Interface mutations in a minibinder against an Azospirillum GYD family protein

The binder covered a mixed surface on its target, a GYD family protein from Azospirillum. A largely nonpolar loop lay beside charged strand residues, a second loop bearing a glutamine, and a short stretch of helix. All complexes were modeled and all binding outcomes predicted from them, with nothing measured.

Target sequence: MATFIMLTRLIQGTKAPPKSTDKIRQQLAEQIGQNCPDVEWRSSFAVLGPYDFLDIFTAPGIDAAMRVATTVRASGYAHTEIWGASELHPIDAAVRTSDPLAE

Starting binder, 79 residues: SKSWPERYVAKMNEKEFEELARRLMRQMEYQFPRAGEEEKRVLRVLVRQYLKGIEERGRELGNEKVIRKFREFAERFLN

Computed backbone of the complex, before any changes:
């Protein structure tokens, strides 16, 4: 199992969208669950910037991860990118206090 | 010096600039009512930084309409 990051941006049209953002997300989750049974979802974030959502999932390999991206693209609701990821140890806040002379 | 949002907006051509401004407004509308108090504080800081970038880049592009719309929008969350 490998970790992947998916960045998604909703397609912006000139007319009213047919579904709310929450309904779009629910429909995508259902389609991903149907098409990508070997993927495990880890985290989802709404983000502020050039993308609308950042999702973290695990999959057996790149082919399974690309199937997630294909599912999202085929929906017609969004553009997406998939990035491979490796988990790092967090930067420990205690490192900033490791100086024995610091007050 | 300039924040990351300001530097990012500065790179946008006119089409990208308008698209980014519209996207930021929709994102803020979606995220703010769903955010906790700490997350709201972060969103206010970020939207303020984007507004600064939009004002500067919008002036360079001569796009006063987007500046005005985004400023009016952002003020709904900052005050």
């Amino acid at each position: 199992m490998a970790t992947f990051i998916m960045l998604t941006r909703l397609i912006q049209g000139t007319k009213a969208p047919p579904k709310s953002t929450d309904k779009i997300r629910q429909q995508l989750a259902e389609q991903i669950g149907q098409n990508c049974p070997d993927v495990e979802w880890r985290s989802s974030f709404a983000v502020l910037g050039p993308y609308d959502f950042l999702d973290i999932f695990t999959a057996p390999g790149i082919d399974a991860a690309m199937r997630v991206a294909t599912t999202v693209r085929a929906s017609g609701y969004a553009h997406t990118e998939i990035w491979g990821a490796s988990e790092l140890h967090p930067i420990d806040a205690a490192v900033r206090t490791s100086d024995p002379l610091a007050e | 010096s300039k924040s990351w949002p300001e530097r990012y907006v500065a790179k946008m051509n006119e089409k990208e600039f308008e698209e980014l401004a519209r996207r930021l407004m929709r994102q803020m509308e979606y995220q703010f009512p769903r955010a906790g108090e700490e997350e709201k504080r972060v969103l206010r800081v970020l939207v303020r930084q984007y507004l600064k970038g939009i004002e500067e880049r919008g002036r360079e592009l001569g796009n006063e309409k987007v500046i005005r719309k985004f400023r009016e929008f952002a003020e709904r969350f900052l005050n």

Helix 2 of the binder supplied most of the interface, while helices 1 and 3 met the loop spanning target V47 to Y51. Below, target residues are labeled as such, and all others are the binder's. Each round mutated the template, the best design so far, and was compared with it. Mutations were carried forward only where stated.

Round 1 combined L20W and Q31V in helix 2. L20 had grazed target G49 and P50, while Q31 lay against target A46 and hydrogen-bonded to the backbone of target V47. Predicted binding was about unchanged. W20 packed against target G49 and P50, and V31 against target A46 and L48, so added nonpolar contact may have offset the lost bond.

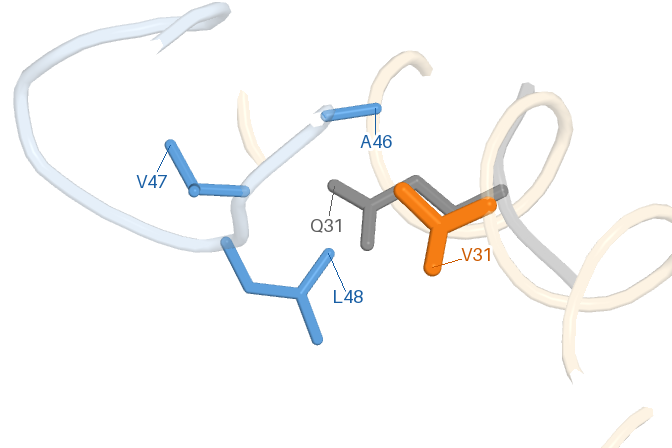
Q31V near target A46, V47 and L48, with the old side chain gray, the new one orange and target residues blue. Only one of the repeated predictions is pictured each time, with dashes for its possible hydrogen bonds; the text follows the consensus of the predictions, so the two can differ.

Round 2 made R23E and R34K in helix 2. R23 had formed a salt bridge with target D52 and a hydrogen bond to the backbone of target L10, while R34 paired with target D22. The variant ranked far lower and could not be placed reliably. Glutamate would probably repel target D52, although the lysine may also have contributed.

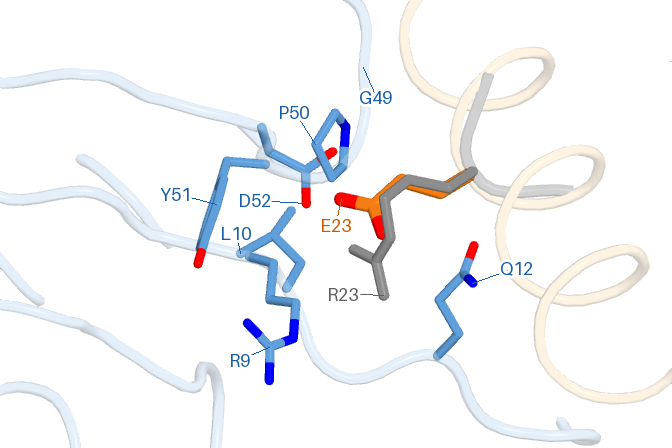
R23E overlaid on the template's pose, near target R9, L10 and D52.

In round 3, L43E and Y50A altered helix 3, where L43 had brushed target L48 and Y50 had rested against it. The pair was computed to be highly unfavorable, leaving no dependable pose. Removing a ring and adding a charge plausibly spoiled the nonpolar surroundings of that target leucine.

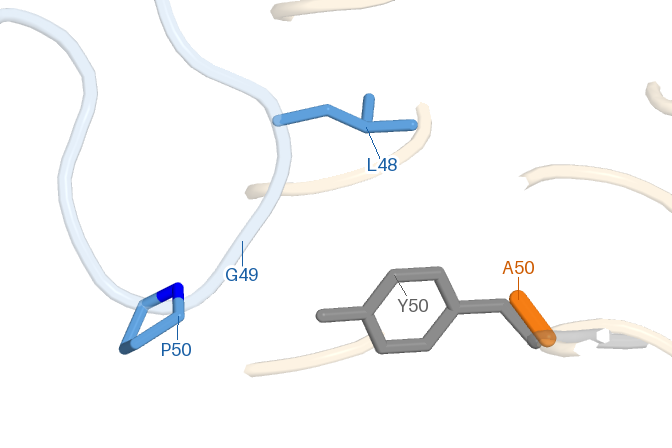
Y50A overlaid on the template's pose, near target L48, G49 and P50.

Round 4 paired L46Q in helix 3 with F73H in helix 4. L46 had touched target L48, whereas F73 had no lasting target contact. The variant scored about level with the template. Q46 only grazed target L48, suggesting that close packing here was dispensable.

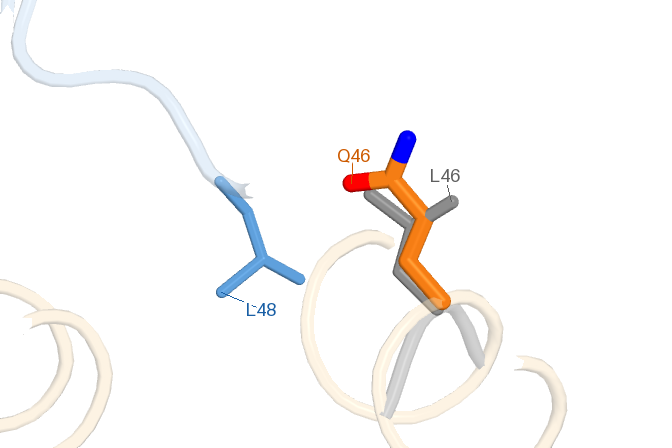
L46Q beside target L48.

Round 5 introduced Q27L and V47I. Q27, in helix 2, had hydrogen-bonded to target D52 and the backbone of target G49 and Y51, while V47, in helix 3, skimmed target L48. Predicted binding was much weaker, and the pose was uncertain. The likely cause was that a leucine side chain cannot make those bonds, though it was not tested alone.

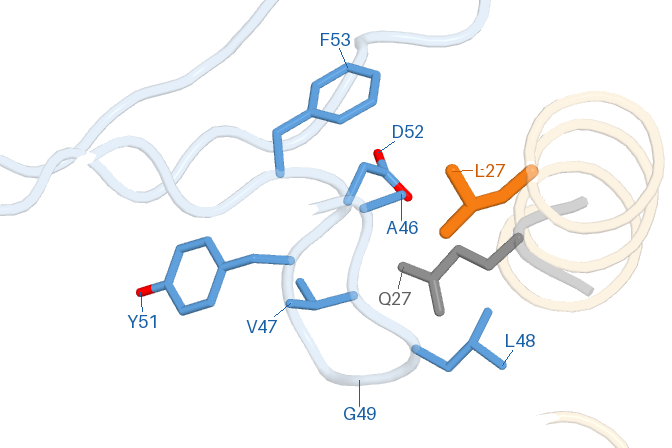
Q27L among target L48, G49, Y51 and D52.

Round 6 changed the same glutamine through Q27N and added E19M in helix 2, where E19 had bonded through its backbone to target Q12. The variant scored far below the template, with no reliable placement. Asparagine keeps the amide but is one carbon shorter and may have fallen short of the loop. Methionine's share was unresolved.

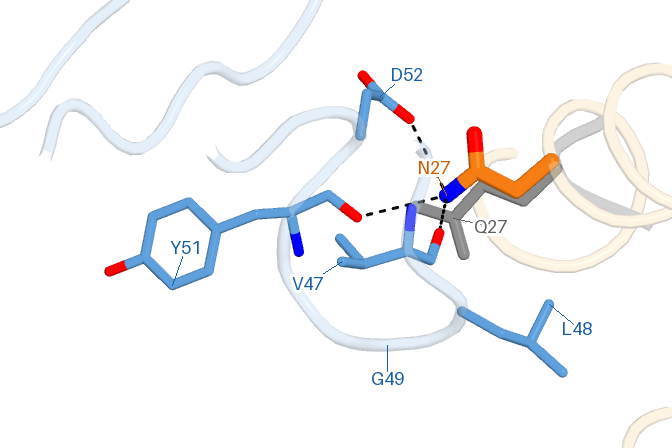
Q27N near target G49, Y51 and D52.

Round 7 tested Y8L and E19H. Y8, in helix 1, had leaned on target P50, and E19 had bonded to target Q12. Together the mutations were expected to hurt greatly, and no clear pose emerged. Aromatic rings pack well against proline, which leucine may have covered poorly, but the histidine could also have mattered.

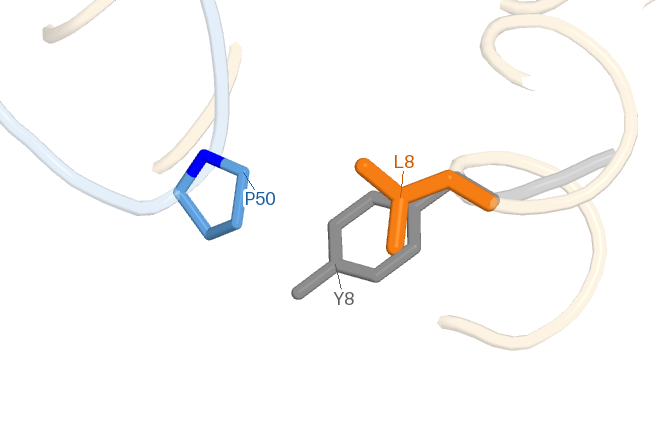
Y8L beside target P50.

In round 8, L24F and R26K changed helix 2. L24 had sat against target L48 and G49, and R26 had hydrogen-bonded to target Q12. The design ranked much lower and lacked a trustworthy pose. Phenylalanine may have crowded the loop, or lysine may have failed to reproduce arginine's bonding geometry.

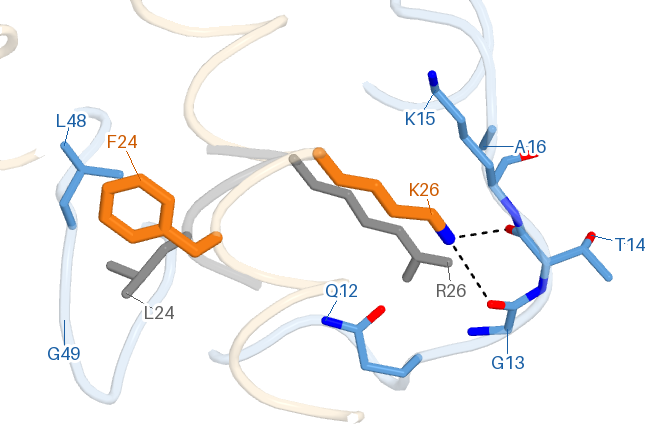
R26K and L24F near target Q12, L48 and G49.

Round 9 applied L43N and Y50F to two neighbors of target L48, the first only loosely in contact. The ranking hardly moved. Both new residues packed against target L48, and F50 also met target G49, suggesting that the ring at position 50 mattered more than its hydroxyl.

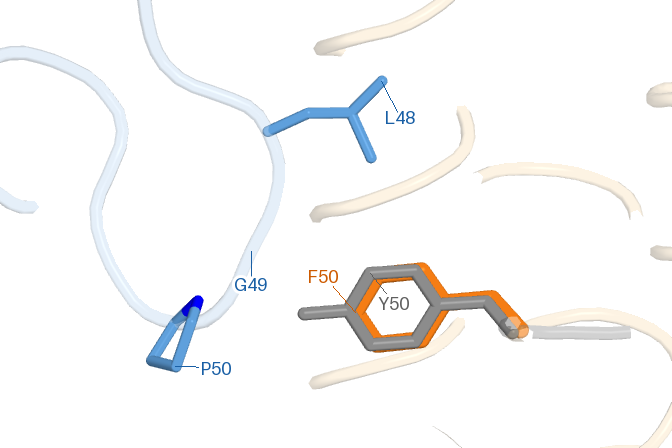
Y50F beside target L48, G49 and P50.

Round 10 combined Q27R, at the glutamine bonded to the target loop, with M28V, at a neighbor that lightly touched target L48. This was computed to be strongly unfavorable, and the binder's position was unresolved. Arginine was probably a poor geometric match for the bonds glutamine had made, although M28V was not separately assessed.

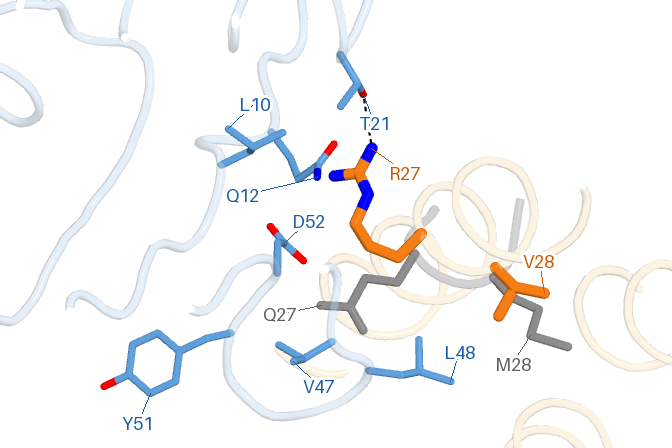
Q27R and M28V near target L48, Y51 and D52.

Round 11 made V47I and Y50N, replacing a marginal and a firmer contact with target L48, respectively. Predicted binding was far weaker, without a dependable complex. Loss of the ring would fit the earlier alanine and phenylalanine results, but V47I could not be excluded.

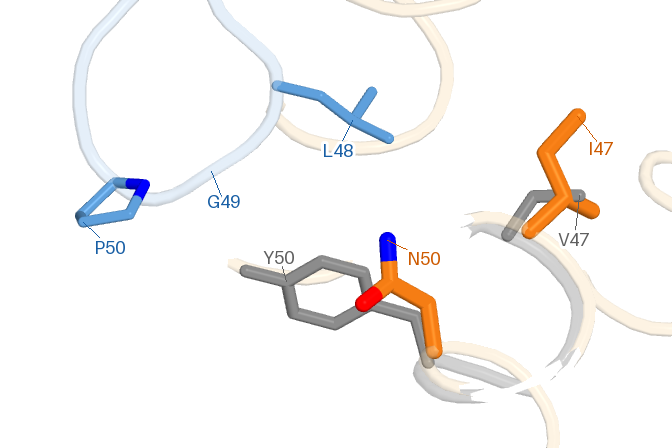
Y50N and V47I overlaid on the template's pose, near target L48, G49 and P50.

Round 12 paired E19H, next to target Q12, with Y30L in helix 2. Y30 had covered target T21 and A46 and hydrogen-bonded to target D22. The variant scored far below the template. H19 kept the backbone bond, but L30 touched only target T21, and R26 lost its bond to target Q12. Tyrosine's reach and hydroxyl were probably missed.

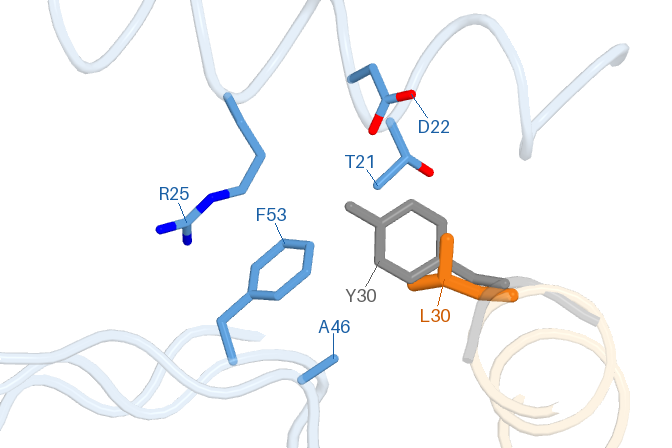
Y30L near target T21, D22 and A46.

Round 13 introduced M12L in a loop and K69E in helix 4, neither at a position in steady contact with the target. The variant ranked higher and became the template, carrying both mutations forward. The new residues also made no lasting contact, so interface contacts did not explain the gain.

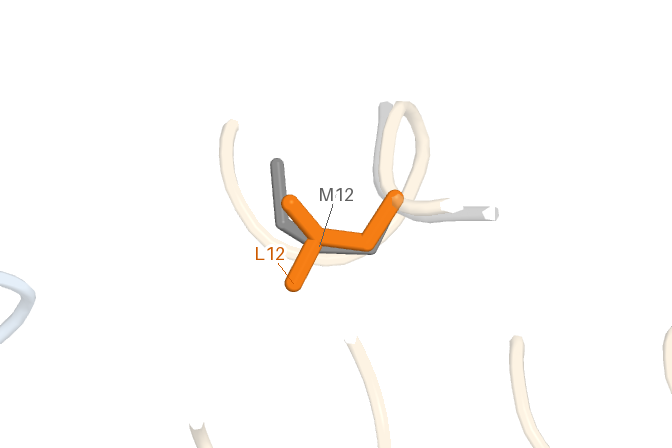
M12L, with no target residue near enough to draw.

Round 14 tested R22E in helix 2 with L46Q. In this template, R22 had only brushed target Q12, and L46 lay against target L48. Predicted binding was stronger, and both mutations entered the template. E22 packed against target Q12, while Q46 maintained contact with target L48. The neutral pair in round 4 hinted that R22E contributed more, perhaps by easing repulsion among the helix's arginines, but neither mutation was isolated.

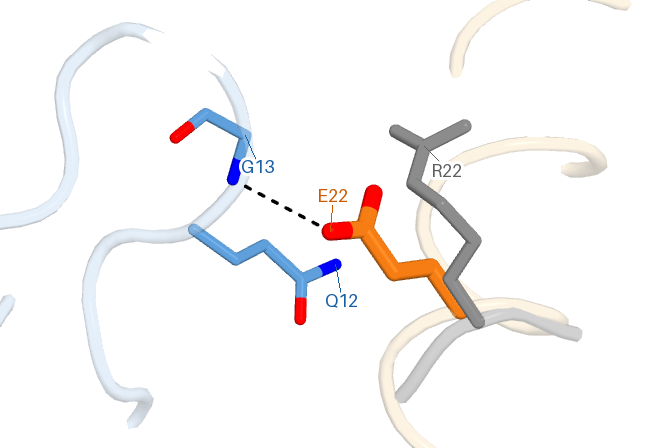
R22E beside target Q12 and G13.

Round 15 combined E19D and Q27N, at residues bonded respectively to target Q12 and to target G49, Y51 and D52. The pair was computed to be unfavorable. D19 added a hydrogen bond to target Q12. N27 still bonded to target D52 but no longer to the loop backbone, consistent with insufficient reach.

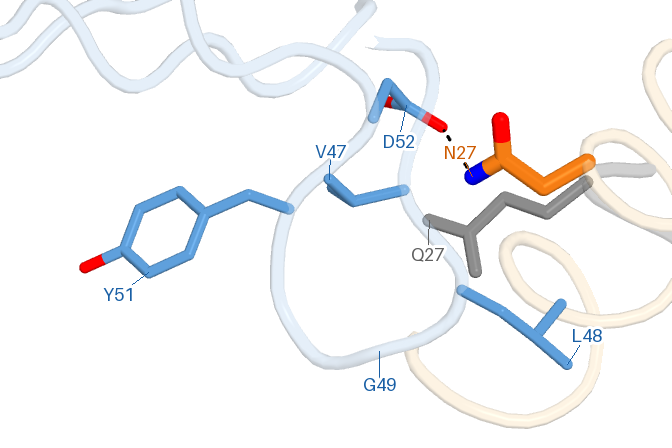
Q27N alongside target L48, G49, Y51 and D52.

Round 16 made E19M and Y50G, where E19 had bonded to target Q12 and Y50 now rested on target G49. These were expected to hurt severely, and the pose was indeterminate. Glycine removes the ring and tends to destabilize helices, either of which could have contributed, as could the methionine.

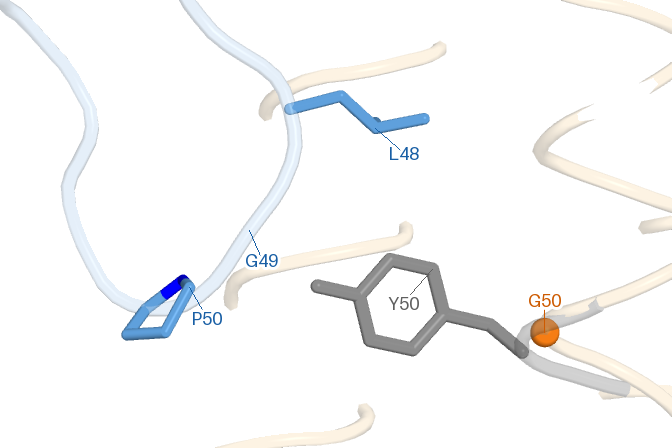
Y50G overlaid on the template's pose, near target L48, G49 and P50.

In round 17, E19T and L20I replaced the glutamate beside target Q12 and the leucine skimming target G49 and P50. The variant scored below the template. T19 kept the backbone bond and packed against target Q12, but I20 had no steady contact. R23 and L24 also lost contact with target P50 and G49, respectively, suggesting a looser fit along the loop.

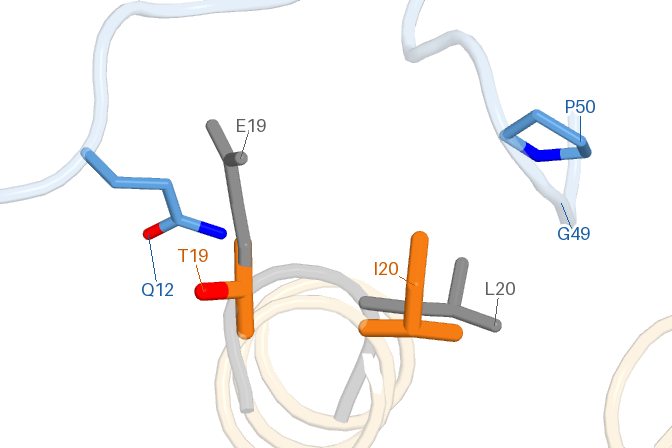
E19T and L20I near target Q12, G49 and P50.

Round 18 paired E19Q, beside target Q12, with Y30L, at the tyrosine spanning target T21, D22 and A46. Predicted binding was much weaker. Q19 preserved the backbone bond, while L30 again reached only target T21. The repeat of round 12 pointed toward Y30L, although position 19 changed both times.

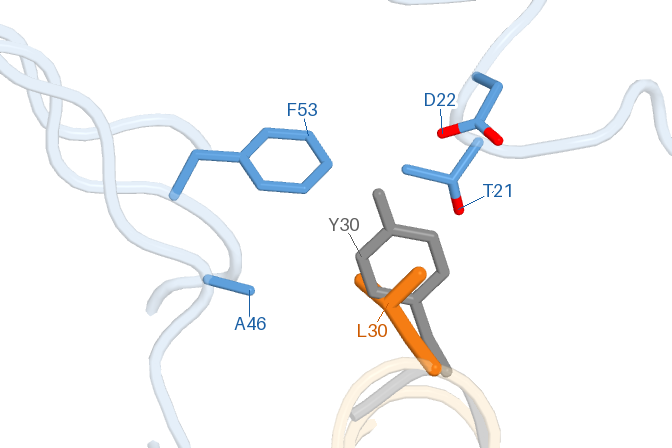
Y30L alongside target T21, D22, A46 and F53.

The best design overall came from round 14. It carried M12L, R22E, L46Q and K69E, ranked far higher than the start, and had a confidently predicted interface.

Final sequence: SKSWPERYVAKLNEKEFEELAERLMRQMEYQFPRAGEEEKRVLRVQVRQYLKGIEERGRELGNEKVIREFREFAERFLN

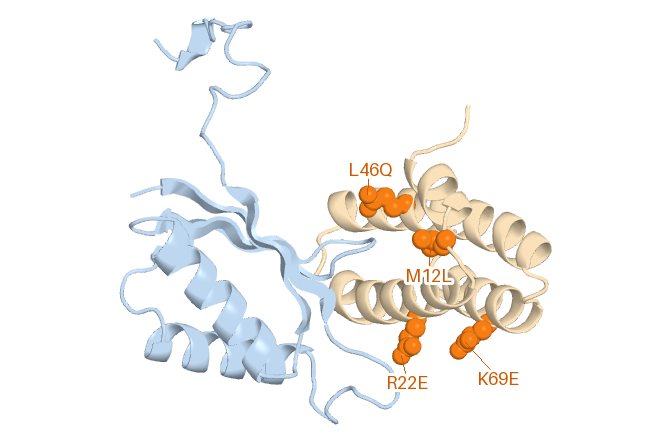
The final complex, with the target pale blue, the binder pale orange and side chains differing from the start as orange spheres.

Taken together, the predictions favored a binder whose helix 2 made well-matched polar contacts: arginine at 23 for target D52, glutamine at 27 for the backbone of target G49 and Y51, and tyrosine at 30 for target T21, D22 and A46. R26 and R34 added salt bridges to target D52 and D22, respectively. Around target L48 to P50, the favored designs held aromatic rings at 8 and 50 and leucine at 24. Positions 31, 43 and 46 tolerated some change, and the gains came from the pairs M12L with K69E and R22E with L46Q. Because all mutations were paired, preferences at single positions remained inferences. With that limit, the predictions argued against an acidic residue at 23, a shorter, longer or nonpolar replacement at 27, and the removal of a ring at 8, 30 or 50.